# Substitutions in a minibinder against a Streptomycetaceae thioesterase

The target is a thioesterase from Streptomycetaceae.

Target sequence: MSALYPGVHVLSCPTRWSDVDENGHINNARLVGYIQEGIYDLFCHHATAVRESLFPSGFIIARHEIDYLEQLHHRPEPLSVRLTVERIGRSSAHVEVNVCREPLTFMRARTVVVARDRESGRSRKLSQSERRFLSAFMSDPAVGRVPDPTRRDTVVAVAQPMAPAQRTAARSGAGVGASRGSRRRVRASVG

Starting minibinder sequence: MEVYYVLRPVDISDDDDESKIEYIINLVFETEEKAKEFKKKIKDFEPLFLMLNEGTVIIIVPNEEKLEELFKLAKEAGIELRKIR

Predicted starting complex, target first:
Amino acid sequence: MSALYPGVHVLSCPTRWSDVDENGHINNARLVGYIQEGIYDLFCHHATAVRESLFPSGFIIARHEIDYLEQLHHRPEPLSVRLTVERIGRSSAHVEVNVCREPLTFMRARTVVVARDRESGRSRKLSQSERRFLSAFMSDPAVGRVPDPTRRDTVVAVAQPMAPAQRTAARSGAGVGASRGSRRRVRASVG
Amino acid sequence: MEVYYVLRPVDISDDDDESKIEYIINLVFETEEKAKEFKKKIKDFEPLFLMLNEGTVIIIVPNEEKLEELFKLAKEAGIELRKIR
Repeated sequence: MSALYPGVHVLSCPTRWSDVDENGHINNARLVGYIQEGIYDLFCHHATAVRESLFPSGFIIARHEIDYLEQLHHRPEPLSVRLTVERIGRSSAHVEVNVCREPLTFMRARTVVVARDRESGRSRKLSQSERRFLSAFMSDPAVGRVPDPTRRDTVVAVAQPMAPAQRTAARSGAGVGASRGSRRRVRASVG
Repeated sequence: MEVYYVLRPVDISDDDDESKIEYIINLVFETEEKAKEFKKKIKDFEPLFLMLNEGTVIIIVPNEEKLEELFKLAKEAGIELRKIR
């Protein structure tokens, strides 16, 4: 399932009875834990499984901005914790986290994660490998035309994404949806 | 074998560096085992980035020439590429 949603990292995260308050709801102080589980899964487990040593001195979660959208109850079905990288700064990644159980989203967070320098304990510049890793989880922007090697006359007519990447262009989403109606088509015009 | 893909350019530079556009390709395989097999076959291809995420192989290449080489290797491996979007 997650393989069909490029640019999104998904963790299945069970709720715990010990997090339930007297009203049968997971209390808000515990809800941050699900966000942290997703962040650790992406930055610790997933990143350390890459051949290159990413985030070798760990990272700092510098900030959460959380919207509590629906009350969360403990159920046997696990939560889906969905993460996308919204922006990559010089030393930081801005991650959107949605904590869901279809069809509801219980929480949406914007979390700032900062690379750590072991020696100073302070922030450090992200490496190119770390930027490549994080870019793999950015939302799919509606970028300009990309060459399709199965089509010889493809021309990149759209200017390069504005630097940094054209994250806002994803709102147009136009052409992609139209091409799904039948068999696979090689298209240079997407994005 | 049919393999679905998503291709997108990305800018990996930070604000202090020159703009540097690279290409991310997600190759979506039927099974994780098939994805692992392909990942092993392309290790000598020397992509800028190579990662396995379940049944998906995620690859970053520096330019269109290297991208064409990757797709040629996929074809030689018996892969029929289908674009998702």

All structures and effects on binding are computed predictions, not measurements.

## The binder's strands and the target's helices

Trial 1 makes Ile24→Leu + Asn26→Gln in binder strand 2 and is expected to enhance affinity. Leu24 keeps the contact with target Ser135 and adds Ala136. Gln26 still rests against target Pro6, and its extra methylene probably allows its new hydrogen bond to the Ala136 backbone. Either substitution could be responsible, and both enter the template, the best design so far.

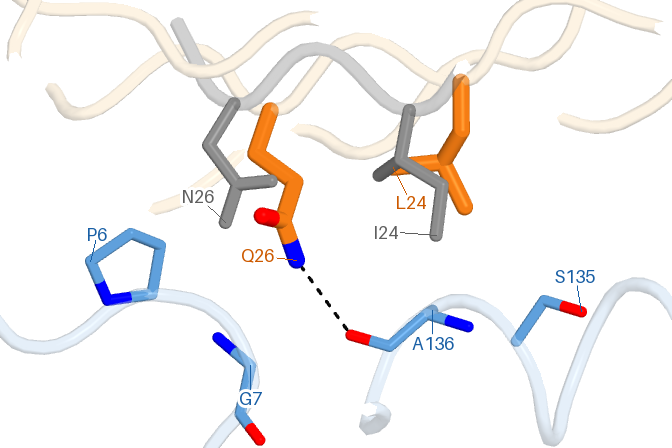
Ile24→Leu + Asn26→Gln near target Pro6, Ser135 and Ala136, with old side chains gray, new ones orange and target residues blue. Only one of the repeated predictions is pictured each time, with dashes for its possible hydrogen bonds; the description keeps to bonds found in a majority of the models.

In trial 2, Arg8→Gln + Phe49→Tyr ranks far lower than the template. On strand 1, Arg8 hydrogen-bonds to the target backbone at Ser135 and Met138, which the shorter glutamine scarcely reaches. On strand 3, Tyr49 keeps target Arg132 and Phe133 but loses Val50. Both losses could matter.

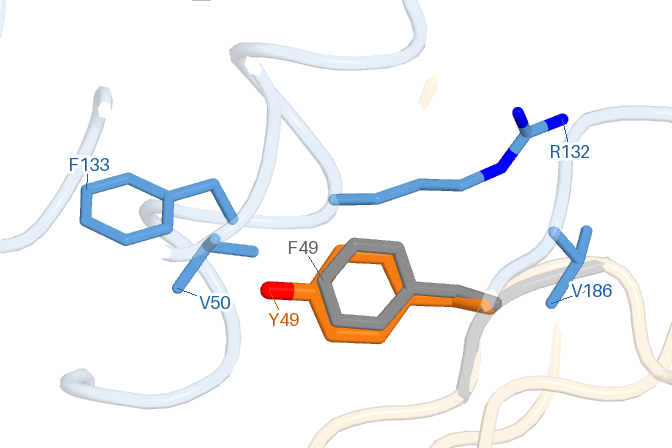
Phe49→Tyr near target Val50, Arg132 and Phe133, with the old binder overlaid on the new pose.

Trial 3, Tyr4→Phe + Gln26→Arg + Leu48→Ser, leaves predicted affinity about the same. Position 4, on strand 1, has no stable target contact with either ring. Arg26 retains the bond to target Ala136 and adds a salt bridge to Asp140, while strand 3's Ser48 meets target Arg132 as leucine does. Contacts lost by binder Ile12, Leu24 and Val28 may offset the gains, and the template stays.

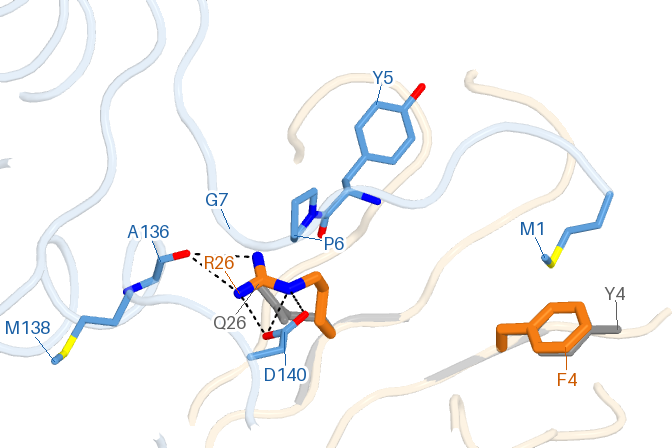
Gln26→Arg + Tyr4→Phe, with target residues including Pro6, Ala136 and Asp140.

## Strand 3, the adjoining loop and neighboring strands

Glu54→Met, in trial 4, is computed to be roughly neutral and is not kept. The glutamate in this binder loop only grazes target Val10, whereas methionine settles against it. The pose shifts, however, and binder Asp15 loses its salt bridge to target Arg90, which may cancel the hydrophobic gain.

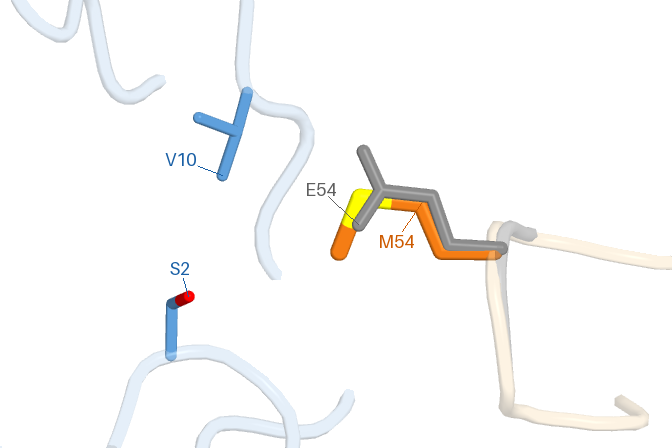
Glu54→Met beside target Ser2 and Val10.

Trial 5 combines Phe29→Val + Leu48→Trp + Glu54→Leu, and the predicted effect is strongly negative. Leu54 gains target Val8 and Val10, and Trp48 stays against target Arg132. Elsewhere, binder Gln26 loses its hydrogen bond, and binder Lys20 approaches the like-charged Arg132. Position 29, on strand 2, has no lasting target contact, so shrinking it may instead disturb the binder's own fold.

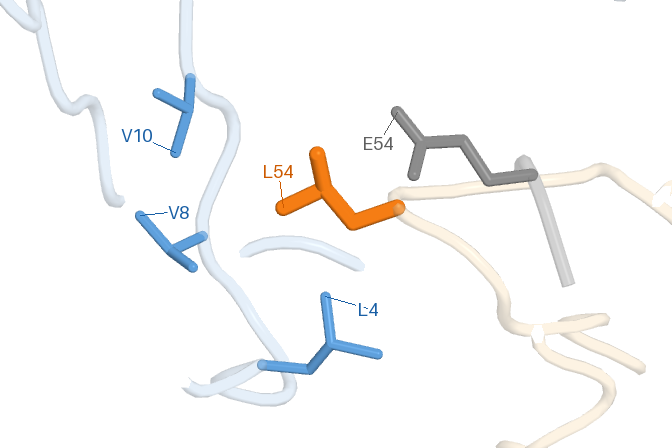
Glu54→Leu among target Leu4, Val8 and Val10.

Trial 6 tests Phe49→Tyr alone, which is expected to reduce affinity sharply. The ring still meets target Val50, Arg132 and Phe133 and even adds Ala136, but binder Val28, Met51 and Asn53 lose target Pro6, Phe133 and His46, respectively. The hydroxyl probably fits poorly in this largely nonpolar site and displaces the binder. This substitution could also account for trial 2.

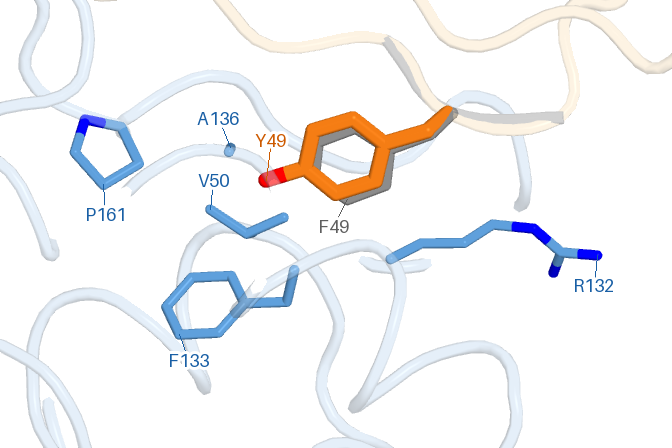
Phe49→Tyr with target Val50, Arg132, Phe133 and Ala136.

Asn53→Ile, on strand 3 in trial 7, is expected to hurt. Asparagine lies against target His46 and hydrogen-bonds to the backbone of target Val8. Isoleucine keeps His46 and adds target Phe137, but its side chain cannot form that bond, and binder Gln26 loses its own. The added nonpolar contact apparently does not repay these losses.

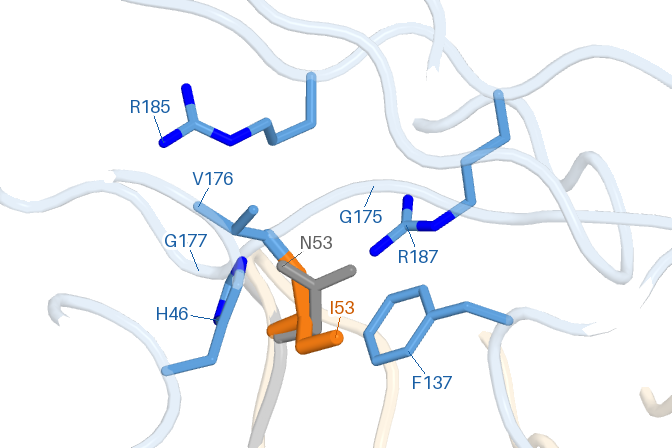
Asn53→Ile with target residues including His46 and Phe137.

With Glu2→Leu + Leu48→His, trial 8 ranks lower. Position 2, on strand 1, has no consistent target contact before or after. His48 adds a hydrogen bond to target Arg132, but binder Ile12 and Asp15 lose their packing against target Gln128 and Lys125, and the Gln26 hydrogen bond disappears again. The shifted pose seems to cost more than the local bond provides.

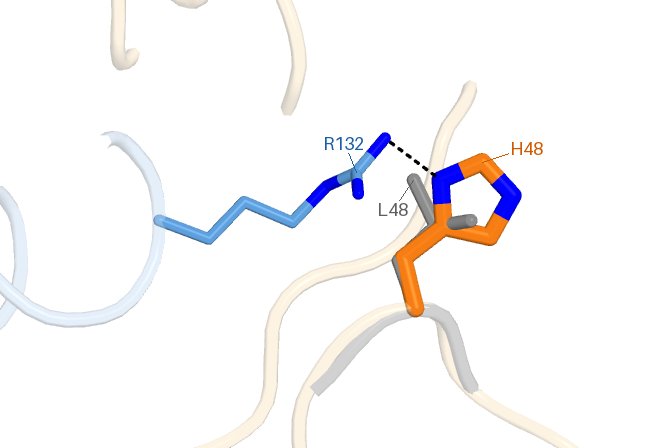
Leu48→His next to target Arg132.

Trial 9 places Leu50→Phe + Leu52→Arg in strand 3 and is computed to be unfavorable. In the template, Leu50 brushes target Val50, and the Leu52 backbone hydrogen-bonds to target His46. Neither replacement holds a target contact. Because arginine has the same backbone groups as leucine, the missing bond suggests that the strand sits differently.

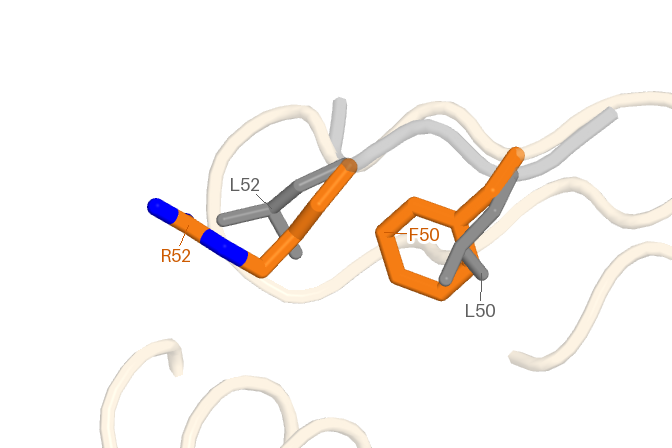
Leu50→Phe + Leu52→Arg, with no target residue near enough to draw.

## Strand 1 and the target surface from Lys125 to Met138

Arg8→Pro + Leu24→Ile, in trial 10, is expected to hurt considerably. Proline gives up arginine's hydrogen bonds to the backbone of target Ser135 and Met138, and its ring may also distort the strand. Returning position 24 to isoleucine removes its contact with target Ala136. The contributions cannot be separated, and the template remains the trial 1 design.

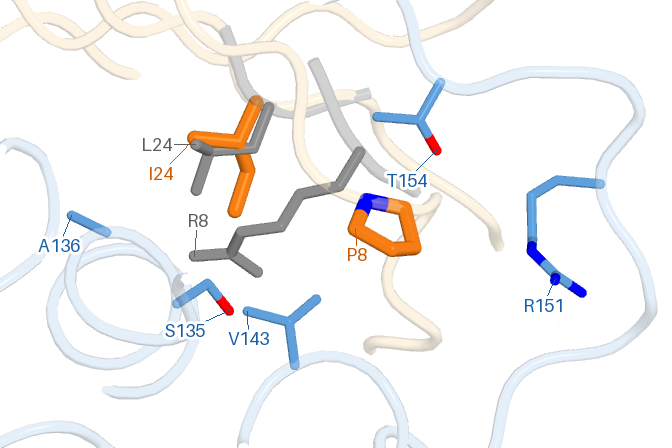
Arg8→Pro + Leu24→Ile, with target residues including Ser135, Ala136 and Thr154.

Trial 11 makes Ser13→Ile in strand 1, and the predicted effect is positive. Serine hardly reaches target Arg131, while isoleucine lies against it, plausibly using the aliphatic part of the arginine. As the pose adjusts, binder Asp17 forms salt bridges with target Arg90 and Lys125. Binder Asp15 gives up its Arg90 bridge and now holds Lys125 through its own backbone. Ile13 joins the template.

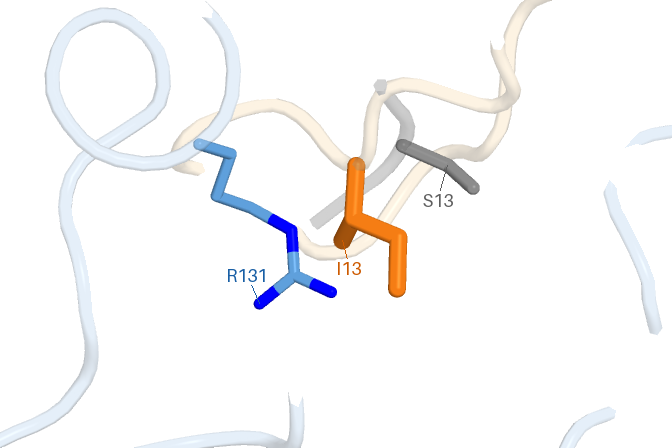
Ser13→Ile beside target Arg131.

## The target patch around His46, Val50 and Phe133

In trial 12, Asp15→Ala + Phe49→Asn is expected to reduce affinity. In the loop after strand 1, Ala15 lacks the hydrogen bonds that Asp15 makes with target Lys125 and Gln128. Asn49 retains target Arg132 but loses Val50 and Phe133. A small amide is probably a poor match for these nonpolar residues, although the loop substitution may contribute too.

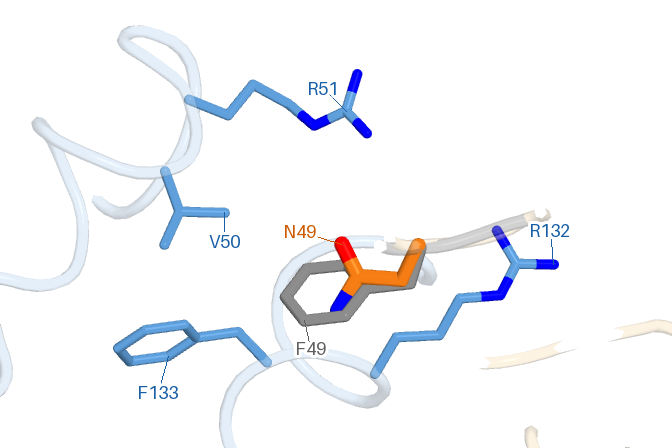
Phe49→Asn near target Val50, Arg51, Arg132 and Phe133.

Trial 13, Lys20→Gly + Met51→Ala, ranks much lower. From strand 3, Met51 spans target Val50, Phe133 and Phe137, whereas alanine reaches only Val50. Lost hydrophobic burial is a likely cause. Position 20 has no stable target contact in either design, but a flexible glycine could weaken strand 2.

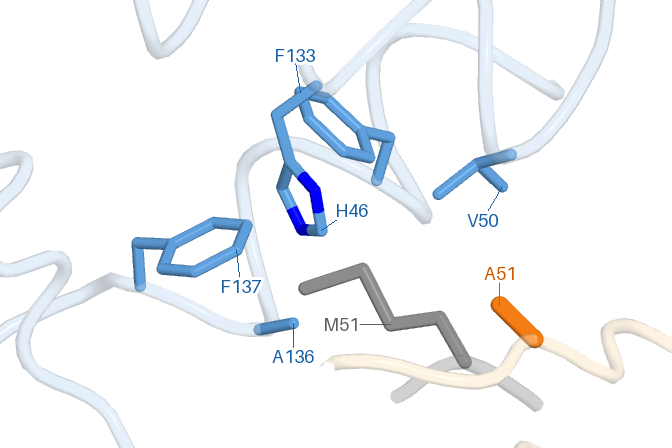
Met51→Ala with target His46, Val50, Phe133, Ala136 and Phe137.

Asn53→Asp + Ile58→Ser + Ile84→Leu, in trial 14, is computed to be favorable. Asp53 stays against target His46 and exchanges the bond to the Val8 backbone for one to target His9, a reasonable partner for a carboxylate. Binder Met51 also gains His46. Ser58, on strand 4, largely withdraws from target Ala136, while loop residue 84 keeps target Pro6. No substitution can be credited alone, and all three are carried forward.

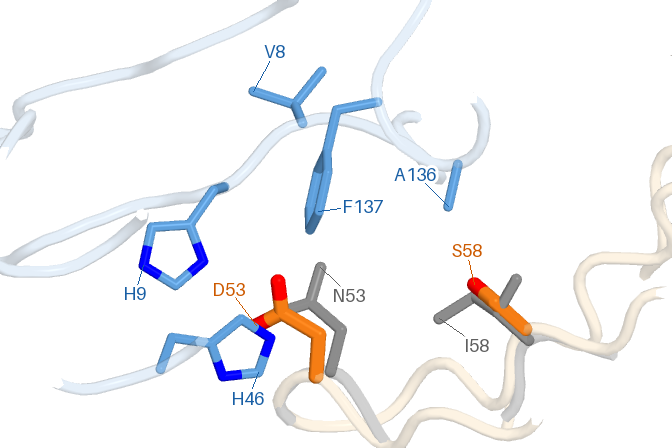
Asn53→Asp + Ile58→Ser near target Val8, His9, His46, Ala136 and Phe137.

## The rim of the interface

For trial 15, Pro9→Phe + Asp17→Trp + Leu48→Trp, the predicted effect is negative. Unlike proline, strand 1's Phe9 engages target Val143, Gly144, Val146 and Ala159. On strand 2, Trp17 still touches target Arg90 and Lys125 but has no charge to form salt bridges, and Trp48 only skims target Arg51 and Arg132. Binder Asp14 and Asp15 also lose target Gln128. Together, these losses appear to outweigh the new nonpolar contacts.

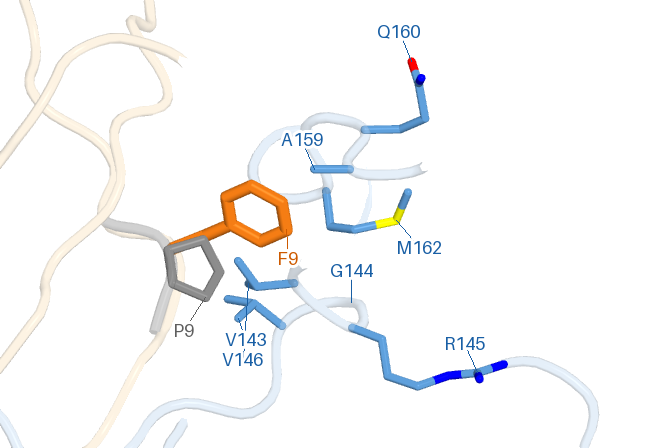
Pro9→Phe with target residues including Val143, Gly144, Val146 and Ala159.

## The interface as a whole

The best design is the template from trial 14, which ranks far higher than the starting binder. It carries Ser13→Ile + Ile24→Leu + Asn26→Gln + Asn53→Asp + Ile58→Ser + Ile84→Leu.

Final minibinder sequence: MEVYYVLRPVDIIDDDDESKIEYLIQLVFETEEKAKEFKKKIKDFEPLFLMLDEGTVSIIVPNEEKLEELFKLAKEAGIELRKLR

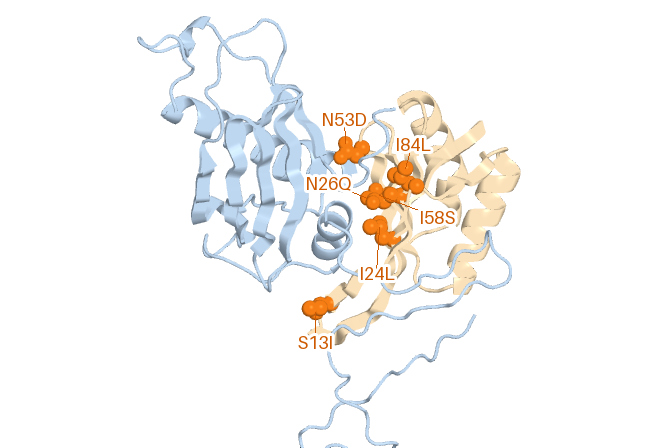
The final complex, with the target pale blue, the binder pale orange and side chains that differ from the start as orange spheres.

The predictions favor a hydrophobic center on strand 3, with phenylalanine at binder position 49 and a long nonpolar side chain such as methionine at 51, together covering target Val50, Phe133 and Phe137. They also favor isoleucine at 13 against target Arg131, the only gain traced to a single substitution. Leucine at 24, against target Ala136, is supported only in combination.

Around that center, the favored designs have polar groups with matching partners. Binder Arg8 and Gln26 are long enough to reach the target backbone, and a small hydrogen-bonding residue at 53 sits beside target His46. Binder Asp15 bonds to target Lys125 and Gln128, while acidic residues at 17 and 22 pair with target Arg90, Lys125 and Arg132, although position 22 is never varied.

The predictions most directly disfavor tyrosine at 49 and isoleucine at 53. Combined substitutions also argue against shrinking 49 or 51, placing aromatic rings at 48, replacing Arg8, Asp15 or Asp17, and introducing proline or glycine into the strands. Extra contact at the rim is not expected to help when it comes at the expense of existing hydrogen bonds and salt bridges.